Target, DUF7718 domain-containing protein, from Micromonosporaceae: MGKRPGKPKVGELADMTIRPPEPEPYELPPPDECEEIEGWVGLSDEDELRTRFMLWQDRYMVDFAIMQLARASGRWIQVARIDTCHRHVHRHQLSRDSPEDEHGTVYPLEAIPADGGWEVVDRWYDESLTLMQNEWQTYLGRWNGDRP
Starting design, a 93-residue minibinder: QRRRFSIVVDDDDDEPRIRPRIAPADDDEEIVSTPRRTVIAFDIDDDDDDDIEDEVTRRVEESIKKLNLSKKAKRLLRKALRHLLRLIRAFLR

Backbone model:
């Protein structure tokens, strides 16, 4: 029969160093307070966008991803994406020659501030849709190894 | 040029999901209604005025009135409409 273990103690942390508070990072609200909506745009018979965005309080777009996919070898393959991961708006350029690299070449677009960051996210959602509409064939060419 | 606009409503239990979609009119891929999936779809010829967004809004609101959807599903469908209009602004000029 085992003995009951002792309770963990907090008092052994008396030597913690006092430092200035770090700036607050941009953090998403709890997922159960958000709604996620996915969308599709057909670009051609073999090219599409898949979109995802997250609303908090039915009002604030707080996160998104827009992924460009192309049909290749009987599968849909990611060519590029624009997303709001890691407190930045980033564009990712993928390559057919490196299919295991889920991140590709990363182009930072704008930092998302902790305060009011949803305004940056909301604006970049529309700007990212416009970029994809205008540039998806260029991104496809880069994925294929073209050198523009 | 013709486009097919649709909103896919997946009504699985108490968690409806609403997905806006824009497809080229010559896309033969069909989204089929099932007992758990309702598709609100319409084709619009690309006339040369700026009322496409108004036409889509009118048709979606008419469909919401005709369908016997829960209050939650209607709310989500109106959110999907806003998303569809953002997609239209970006991809149909």
């Amino acid at each position: 029969m085992g003995k009951r273990p002792g309770k963990p103690k907090v008092g052994e942390l008396a030597d913690m160093t006092i430092r200035p508070p770090e700036p607050e990072p941009y953090e998403l609200p709890p997922p159960d307070e958000c709604e996620e909506i996915e969308g599709w745009v057909g670009l051609s018979d073999e090219d599409e966008l898949r979109t995802r965005f997250m609303l908090w309080q039915d009002r604030y777009m707080v996160d998104f991803a827009i992924m460009q996919l192309a049909r290749a070898s009987g599968r849909w393959i990611q060519v590029a994406r624009i997303d709001t991961c890691h407190r930045h708006v980033h564009r990712h350029q993928l390559s057919r020659d490196s299919p295991e690299d889920e991140h590709g070449t990363v182009y930072p677009l704008e930092a998302i501030p902790a305060d009011g960051g949803w305004e940056v996210v909301d604006r970049w959602y529309d700007e990212s849709l416009t970029l994809m509409q205008n540039e998806w064939q260029t991104y496809l060419g880069r994925w294929n190894g073209d050198r523009p | 040029q013709r486009r097919r606009f649709s909103i896919v409503v997946d009504d699985d239990d108490d968690e409806p999901r609403i997905r806006p979609r824009i497809a080229p009119a010559d896309d033969d891929e069909e989204i089929v209604s099932t007992p758990r999936r309702t598709v609100i779809a319409f084709d619009i010829d690309d006339d040369d005025d700026d009322d496409i967004e108004d036409e889509v809004t009118r048709r979606v609101e008419e469909s919401i009135k005709k369908l016997n959807l829960s209050k939650k599903a209607k709310r989500l469908l109106r959110k999907a409409l806003r998303h569809l209009l953002r997609l239209i602004r970006a991809f149909l000029r």

Every structure and every change in binding described here is computed by a model that scores predicted interfaces; none of it has been measured.

## Round 1: I18N + R19Q + K79I + H83F

Two edits fall on the binder's second strand (18 and 19) and two on its second helix (79 and 83). I18N + R19Q + K79I + H83F against the starting design: predicted worse, so the starting design stays the reference. Arg19 loses its packing on the target's Glu38, and Ile79 cannot keep Lys79's salt bridges to Glu35 and Asp58. Phe83 gives up a hydrogen bond to Tyr125 but reaches Phe53, Leu55 and Met61. The binder also shifts, and Pro20 loses its backbone hydrogen bond with Trp40. Lost charge pairing may contribute, but four edits together can't be separated.

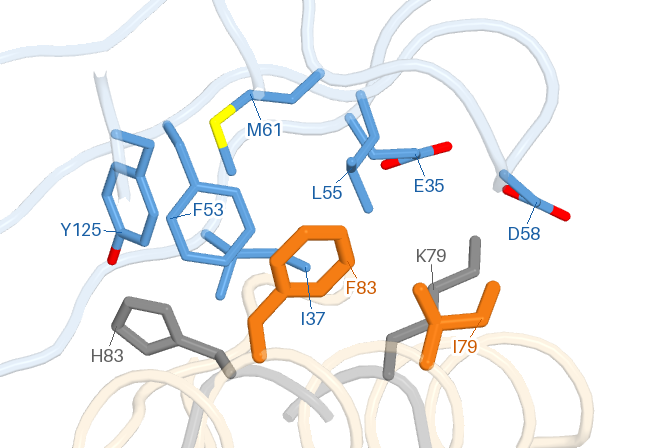
Close-up of H83F and K79I, with the old side chains in gray, the new ones in orange and target residues, including Phe53, Asp58 and Tyr125, in blue. The close-ups each come from a single predicted structure, whose polar contacts are dashed; the text goes by what most predictions agree on, which may be fewer bonds.

## Round 2: R82T + F91L

Both edits are on the second helix, with position 91 near its end. With R82T + F91L, this binder is predicted to grip the target worse, and the reference is unchanged. Phe91 packs on Val41, Leu43, Leu49, Leu129 and Gln133; Leu91 keeps only Val41, Leu129 and Gln133. Arg82 has just a marginal contact with Asp58, which Thr82 loses. The smaller, non-aromatic Leu probably fills this greasy pocket less well, though R82T may share the blame.

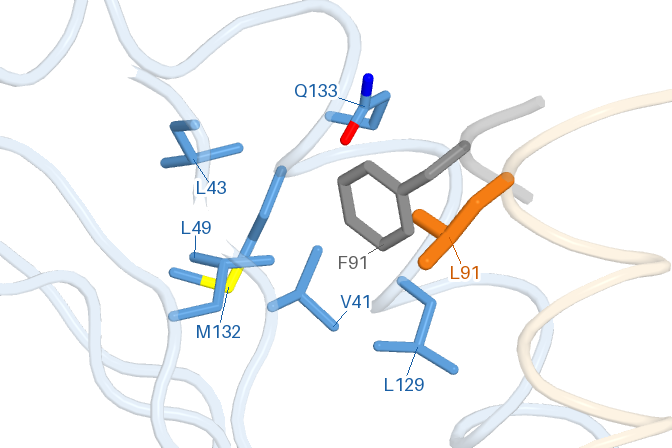
Close-up of F91L beside Val41, Leu43, Leu49, Leu129, Met132 and Gln133 of the target.

## Round 3: R19K

This edit swaps one positive side chain for another on the second strand. If you make R19K in this binder, predicted binding to the target goes down, and by a large margin. The reference stays. Arg19 lies against the target's Glu38, while Lys19 makes no steady contact. Since the charge is the same, Arg's larger, flatter end group may be what matters. Even so, one lost contact hardly accounts for so large a drop.

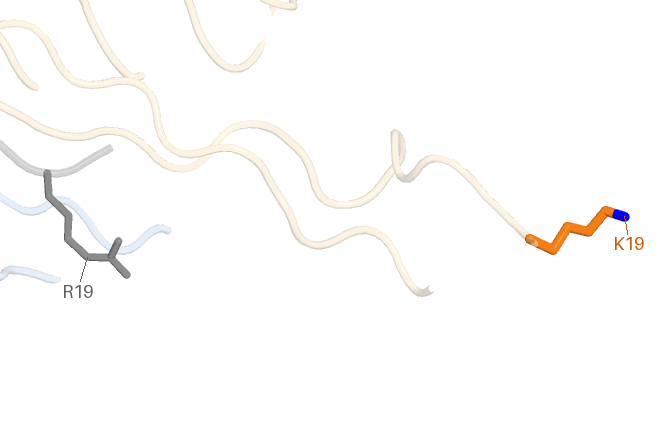
Close-up of R19K, with the old binder laid onto the new pose; no target residue is close enough to be drawn.

## Round 4: R21K + F91N

One edit is on the second strand, the other near the end of the second helix. Flag on R21K + F91N: possible affinity loss, predicted to be large. Neither edit is kept. In the reference, Arg21 packs on Trp40 and Phe91 sits among Val41, Leu43, Leu49, Leu129 and Gln133. With both changed, the model finds no placement it trusts, so there are no new contacts to read. A polar Asn is a poor match for that mostly nonpolar pocket, but R21K could also contribute.

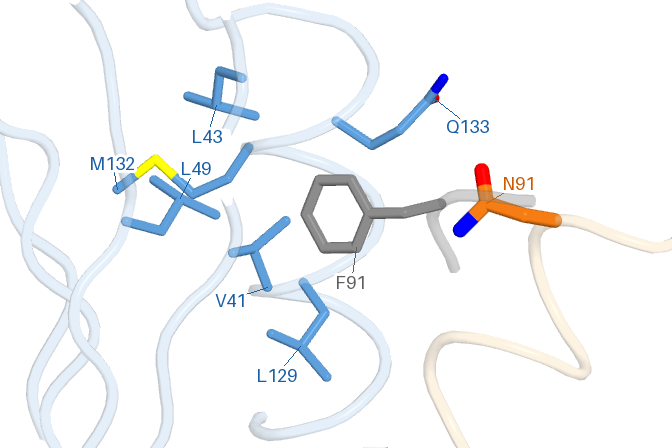
Close-up of F91N, laid onto the earlier design's pose, near Val41, Leu43, Leu49, Leu129, Met132 and Gln133.

## Round 5: V8T + R19Q

Position 8 is on the binder's first strand, which has no steady contact with the target in the reference; position 19 is on the second. V8T + R19Q against the reference: predicted far worse, and the reference holds. The binder slides so that the first strand takes over: Thr8 forms a backbone hydrogen bond with Glu38, and Ser6 forms one with Trp40. In exchange, Pro20 loses its own bond with Trp40, Arg21 leaves that residue, and Gln19 touches nothing steadily. The new pairing appears to be a poorer substitute for the old.

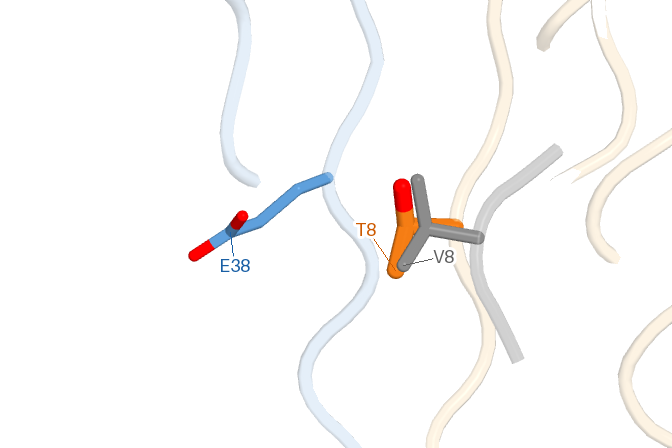
Close-up of V8T near the target's Glu38, with the old binder laid onto the new pose.

## Round 6: R19Q + R21I + I22V + H83F

Three edits are neighbors on the second strand; the fourth is on the second helix. With R19Q + R21I + I22V + H83F, this binder is predicted to grip the target worse, and the reference stays put. None of the three new strand residues keeps a steady contact: gone are the packing on Glu38 and Trp40 and residue 22's backbone hydrogen bonds with Trp40 and Gly42. Phe83 does reach Phe53, Leu55 and Met61. The binder shifts again toward its first strand, and that lost second-strand pairing may outweigh what Phe83 gains.

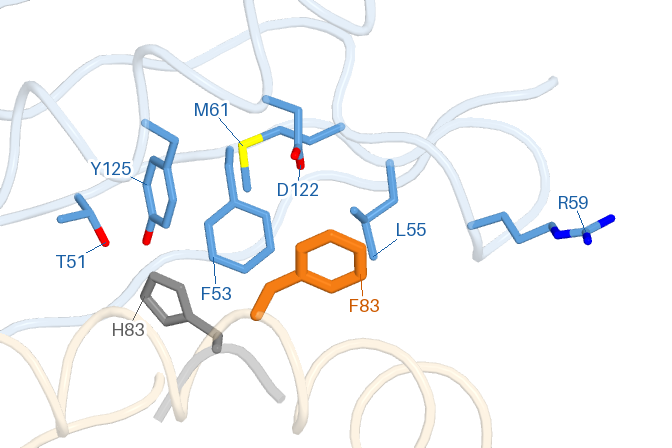
Close-up of H83F with target residues including Phe53, Leu55, Met61 and Tyr125.

## Round 7: H83R

This edit stands alone, midway along the second helix. If you make H83R in this binder, predicted binding to the target goes down sharply. His83 remains in the reference, where it packs on Phe53 and Tyr125 and hydrogen-bonds to Tyr125. With Arg there, the model cannot place the binder with confidence. A long, charged side chain is probably a poor fit beside these aromatic residues.

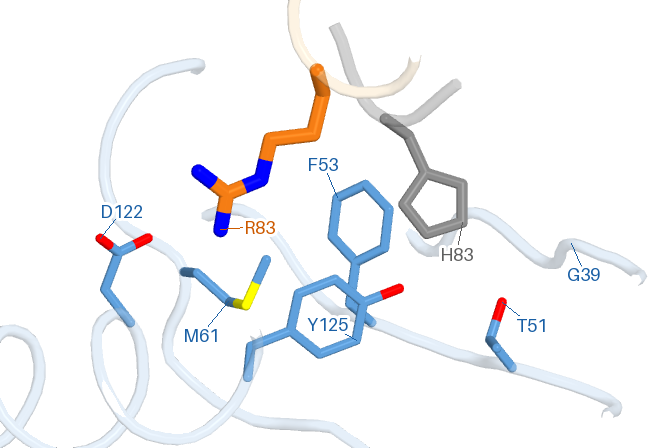
Close-up of H83R, laid onto the earlier design's pose, near Phe53, Met61, Asp122 and Tyr125.

## Round 8: R21L + K79N + H83W + R86V

One strand edit joins three along the second helix. Flag on R21L + K79N + H83W + R86V: possible affinity loss, again predicted to be large, and the reference is kept. Two of the edits remove positive charges that face acids: Lys79 pairs with Glu35 and Asp58, Arg86 with Asp122 and Asp126. No trustworthy placement comes out. Losing those charge pairs is a plausible cause, but the round says nothing definite about Trp83 by itself.

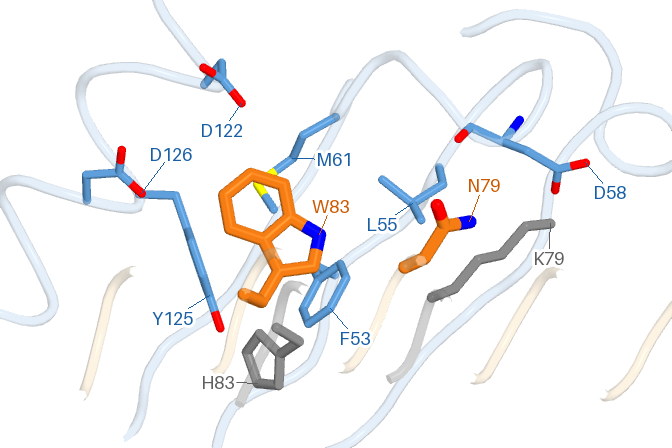
Close-up of H83W and K79N near Phe53, Asp58, Asp122, Tyr125 and Asp126.

## Round 9: I18V

Position 18 is on the second strand, and the edit trims a single carbon. I18V against the reference: predicted far worse, so Ile18 stays. Ile18 only grazes Ile37 and Glu38, yet with Val the model loses its confident placement altogether. The contacts don't explain so steep a fall from so mild an edit.

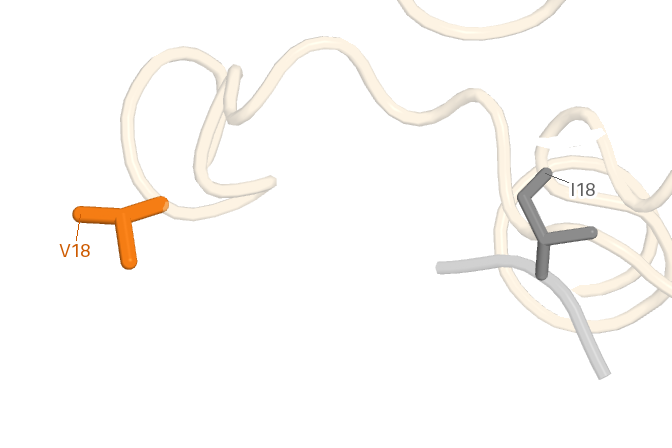
Close-up of I18V, laid onto the earlier design's pose; no target residue is close enough to be drawn.

## Round 10: K79I + H83F

These two helix edits also appeared in Round 1, now without the strand changes. With K79I + H83F, this binder is predicted to grip the target worse, and neither is carried forward. Ile79 still packs on Leu55 and Asp58 but loses the salt bridges to Glu35 and Asp58. Lys72 picks up a salt bridge with Glu35, a partial replacement. Phe83 keeps Phe53 and gives up Tyr125. An uncharged side chain beside Asp58 is a likely weakness, though the pair is not separated here.

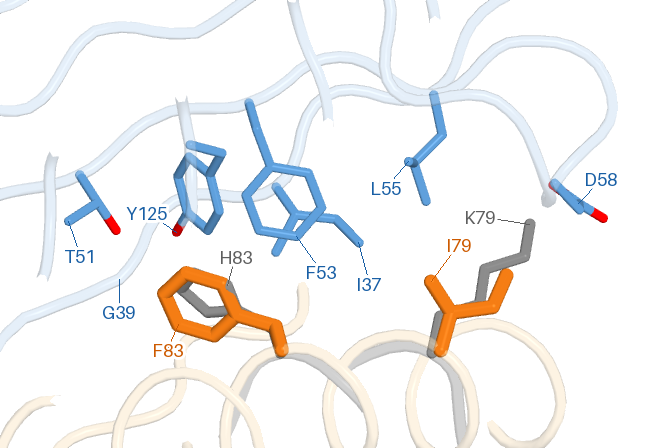
Close-up of K79I and H83F with target residues including Ile37, Phe53, Leu55, Asp58 and Tyr125.

## Round 11: I18L + P20K + F91P + R93E

Two edits are on the second strand, one is near the end of the second helix, and one is in the tail. If you make I18L + P20K + F91P + R93E in this binder, predicted binding to the target goes down by a wide margin. The reference is untouched. It relies on Pro20 for packing on Gly39 and a backbone hydrogen bond with Trp40, and on Phe91 for its nonpolar pocket. The variant has no reliable placement. Pro tends to disrupt helices, which may hurt at 91, but any of the four could matter.

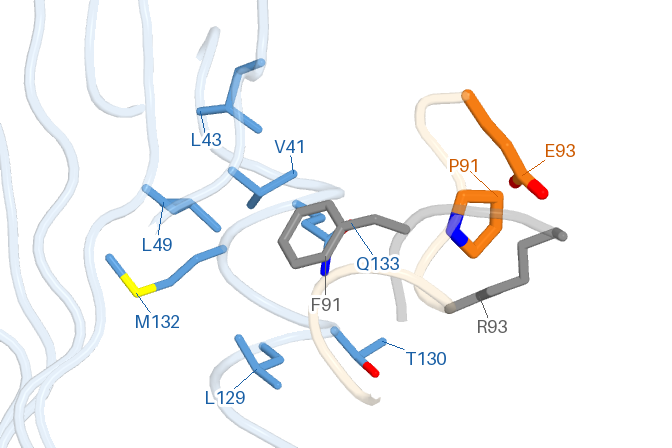
Close-up of F91P and R93E near Val41, Leu43, Leu49, Leu129 and Gln133.

## Round 12: D13G

Position 13 is in the acidic loop joining the binder's first two strands, away from the target. Flag on D13G: possible affinity gain, by prediction, and the edit becomes part of the new reference. Neither Asp13 nor Gly13 has a steady contact, so any benefit is indirect. Elsewhere, Ile18 gains a backbone hydrogen bond with Glu38, His83 reaches Ile37 and Ala90 reaches Asp126, while Phe91 loses Leu129. One possibility is that removing a negative charge from a run of Asp residues eases the loop.

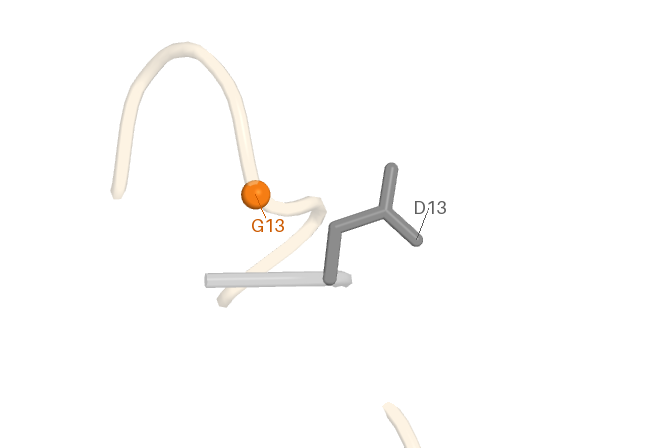
Close-up of D13G, with the old binder laid onto the new pose; no target residue is close enough to be drawn.

## Round 13: S6R + D10T

Both edits are on the first strand, which doesn't hold the target in the reference. S6R + D10T against the D13G reference: predicted far worse, so neither is kept. The binder adopts a different pose in which Arg6 packs on Trp40 and forms a backbone hydrogen bond with it, and Thr10 bonds through its backbone with Glu36. The new contacts look reasonable individually; they evidently don't make up for the arrangement they replace.

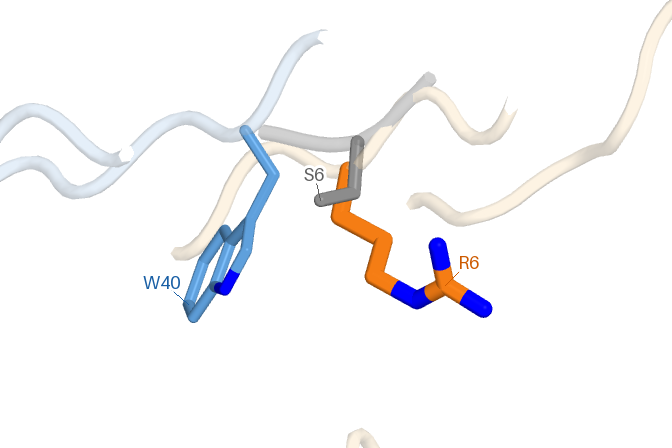
Close-up of S6R at the target's Trp40, with the old binder laid onto the new pose.

## Round 14: R17K + P20N + R82K + R86S

Two edits are on the second strand and two on the second helix. With R17K + P20N + R82K + R86S, this binder is predicted to grip the target far worse, and the reference stands. Arg17's salt bridge with Glu36 fades to a glancing contact. Asn20 keeps the backbone bond with Trp40 and adds one with Glu38, but loses the packing on Gly39. Ser86 makes no steady contact where Arg86 paired with Asp122 and Asp126. Less charge pairing is the likeliest common thread.

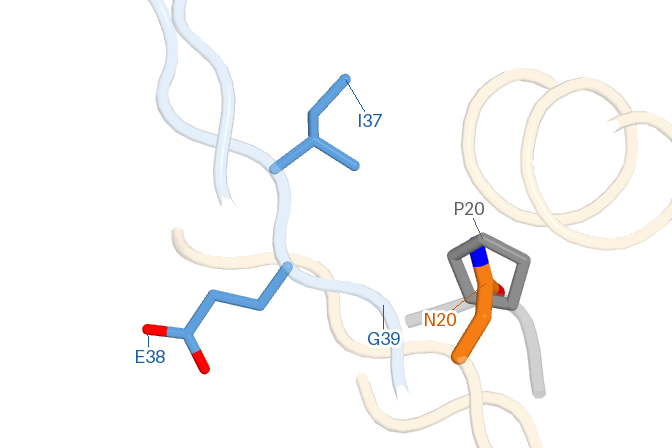
Close-up of P20N near Ile37, Glu38 and Gly39 of the target.

## Round 15: D12L + H83F + A90V + L92I

One edit is in the acidic loop, two are on the second helix, and one is just past its end. If you make D12L + H83F + A90V + L92I in this binder, predicted binding to the target goes up. All four join the reference. Phe83 trades Ile37 for Leu55, Arg59 and Met61 while keeping Phe53, and Val90 packs on Leu129 and Gln133. Positions 12 and 92 touch nothing steadily before or after. More nonpolar surface on the helix may help, but H83F sat in weaker variants earlier, so its companions or the new background could matter.

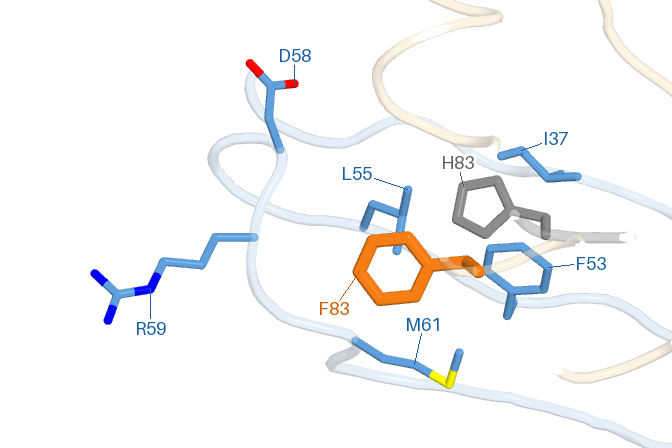
Close-up of H83F with Ile37, Phe53, Leu55, Asp58, Arg59 and Met61.

## Round 16: A23N + F91L

One edit is at the end of the second strand; the other returns to position 91. Flag on A23N + F91L: possible affinity loss, predicted to be large. The reference keeps Ala23 and Phe91. Leu91 retains Val41 and Gln133 but loses Leu49 and Leu129. The binder shifts toward its first strand, and Pro20 loses Ile37, Gly39 and its bond with Trp40. The smaller side chain at 91 may leave the pocket underfilled, though A23N could be behind the shift.

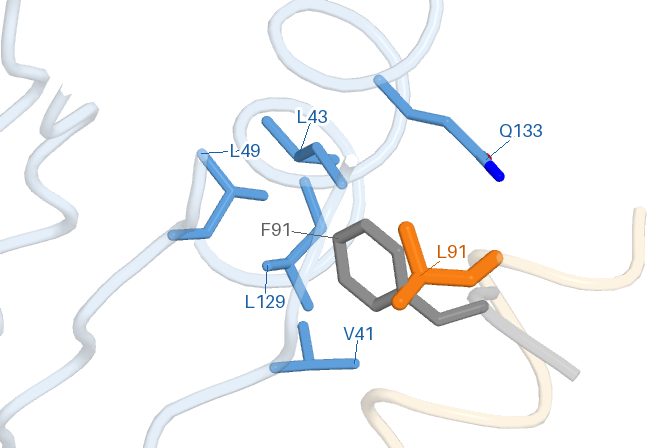
Close-up of F91L near Val41, Leu43, Leu49, Leu129 and Gln133.

## Round 17: R4K + L87F

Position 4 is on the first strand, position 87 on the second helix between 83 and 91. R4K + L87F against the reference: predicted better, and both edits are carried forward. Leu87 packs only on Leu129; Phe87 covers Val41, Thr51 and Leu129. Residue 4 has no steady contact either way. Arg19 also gains a salt bridge with Glu38, and Arg3 a hydrogen bond to Gln133. The larger aromatic ring probably buries more nonpolar surface, though R4K is not ruled out as a contributor.

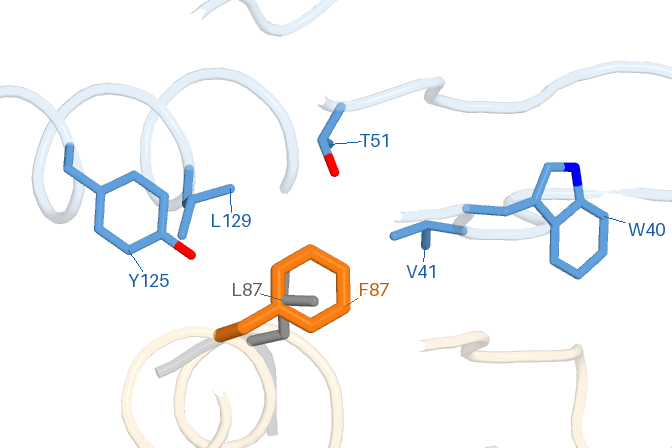
Close-up of L87F near Trp40, Val41, Thr51, Tyr125 and Leu129.

## The final design

The overall best is the Round 17 design, which carries R4K, D12L, D13G, H83F, L87F, A90V and L92I. It is predicted to bind far better than the starting design.

Final design: QRRKFSIVVDDLGDEPRIRPRIAPADDDEEIVSTPRRTVIAFDIDDDDDDDIEDEVTRRVEESIKKLNLSKKAKRLLRKALRFLLRFIRVFIR

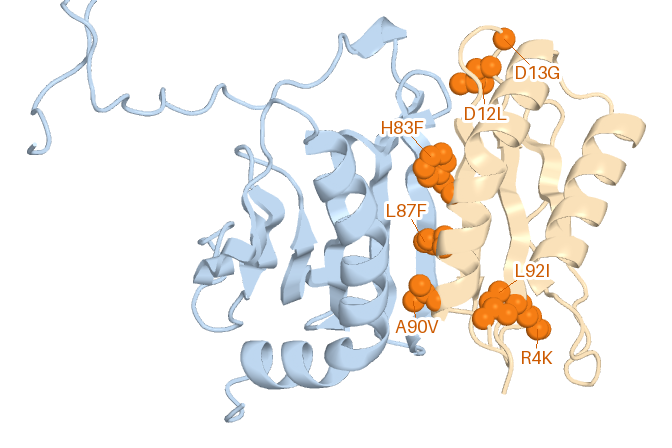
The whole final complex, with the target in pale blue, the binder in pale orange and the side chains that differ from the start as orange spheres.

## What this target asks of a binder

The predictions favor two surfaces working together. The first is the binder's second strand, where Pro20 and Ile22 form backbone hydrogen bonds with the target's Trp40 and Gly42. Variants that slide toward the first strand all do worse. Arg suits position 19, facing Glu38: even Lys, tested alone, is predicted far worse. Ile18 is also best left alone, for reasons the contacts don't show.

The second surface is the nonpolar face of the second helix. Position 91 favors Phe; Leu, Asn and Pro all appear in losing variants, though never alone. Phe at 87 and Val at 90 fit the same picture, each from a winning combination. Position 83 accepts Phe in the best design, but Phe also appears in losing sets, and Arg alone fares badly.

Around that face, positive side chains meet the target's acids: Lys79 at Asp58, and Arg86 at Asp122 and Asp126. Every variant that removes either charge is predicted to be weaker, always with other edits present. Away from the interface, the loop between the first two strands seems to benefit from fewer acids; D13G shows this alone, D12L only in company.

What to avoid, then, is polar or helix-breaking residues in the nonpolar pocket, loss of positive charge beside the acids, and changes that pull the second strand off Trp40.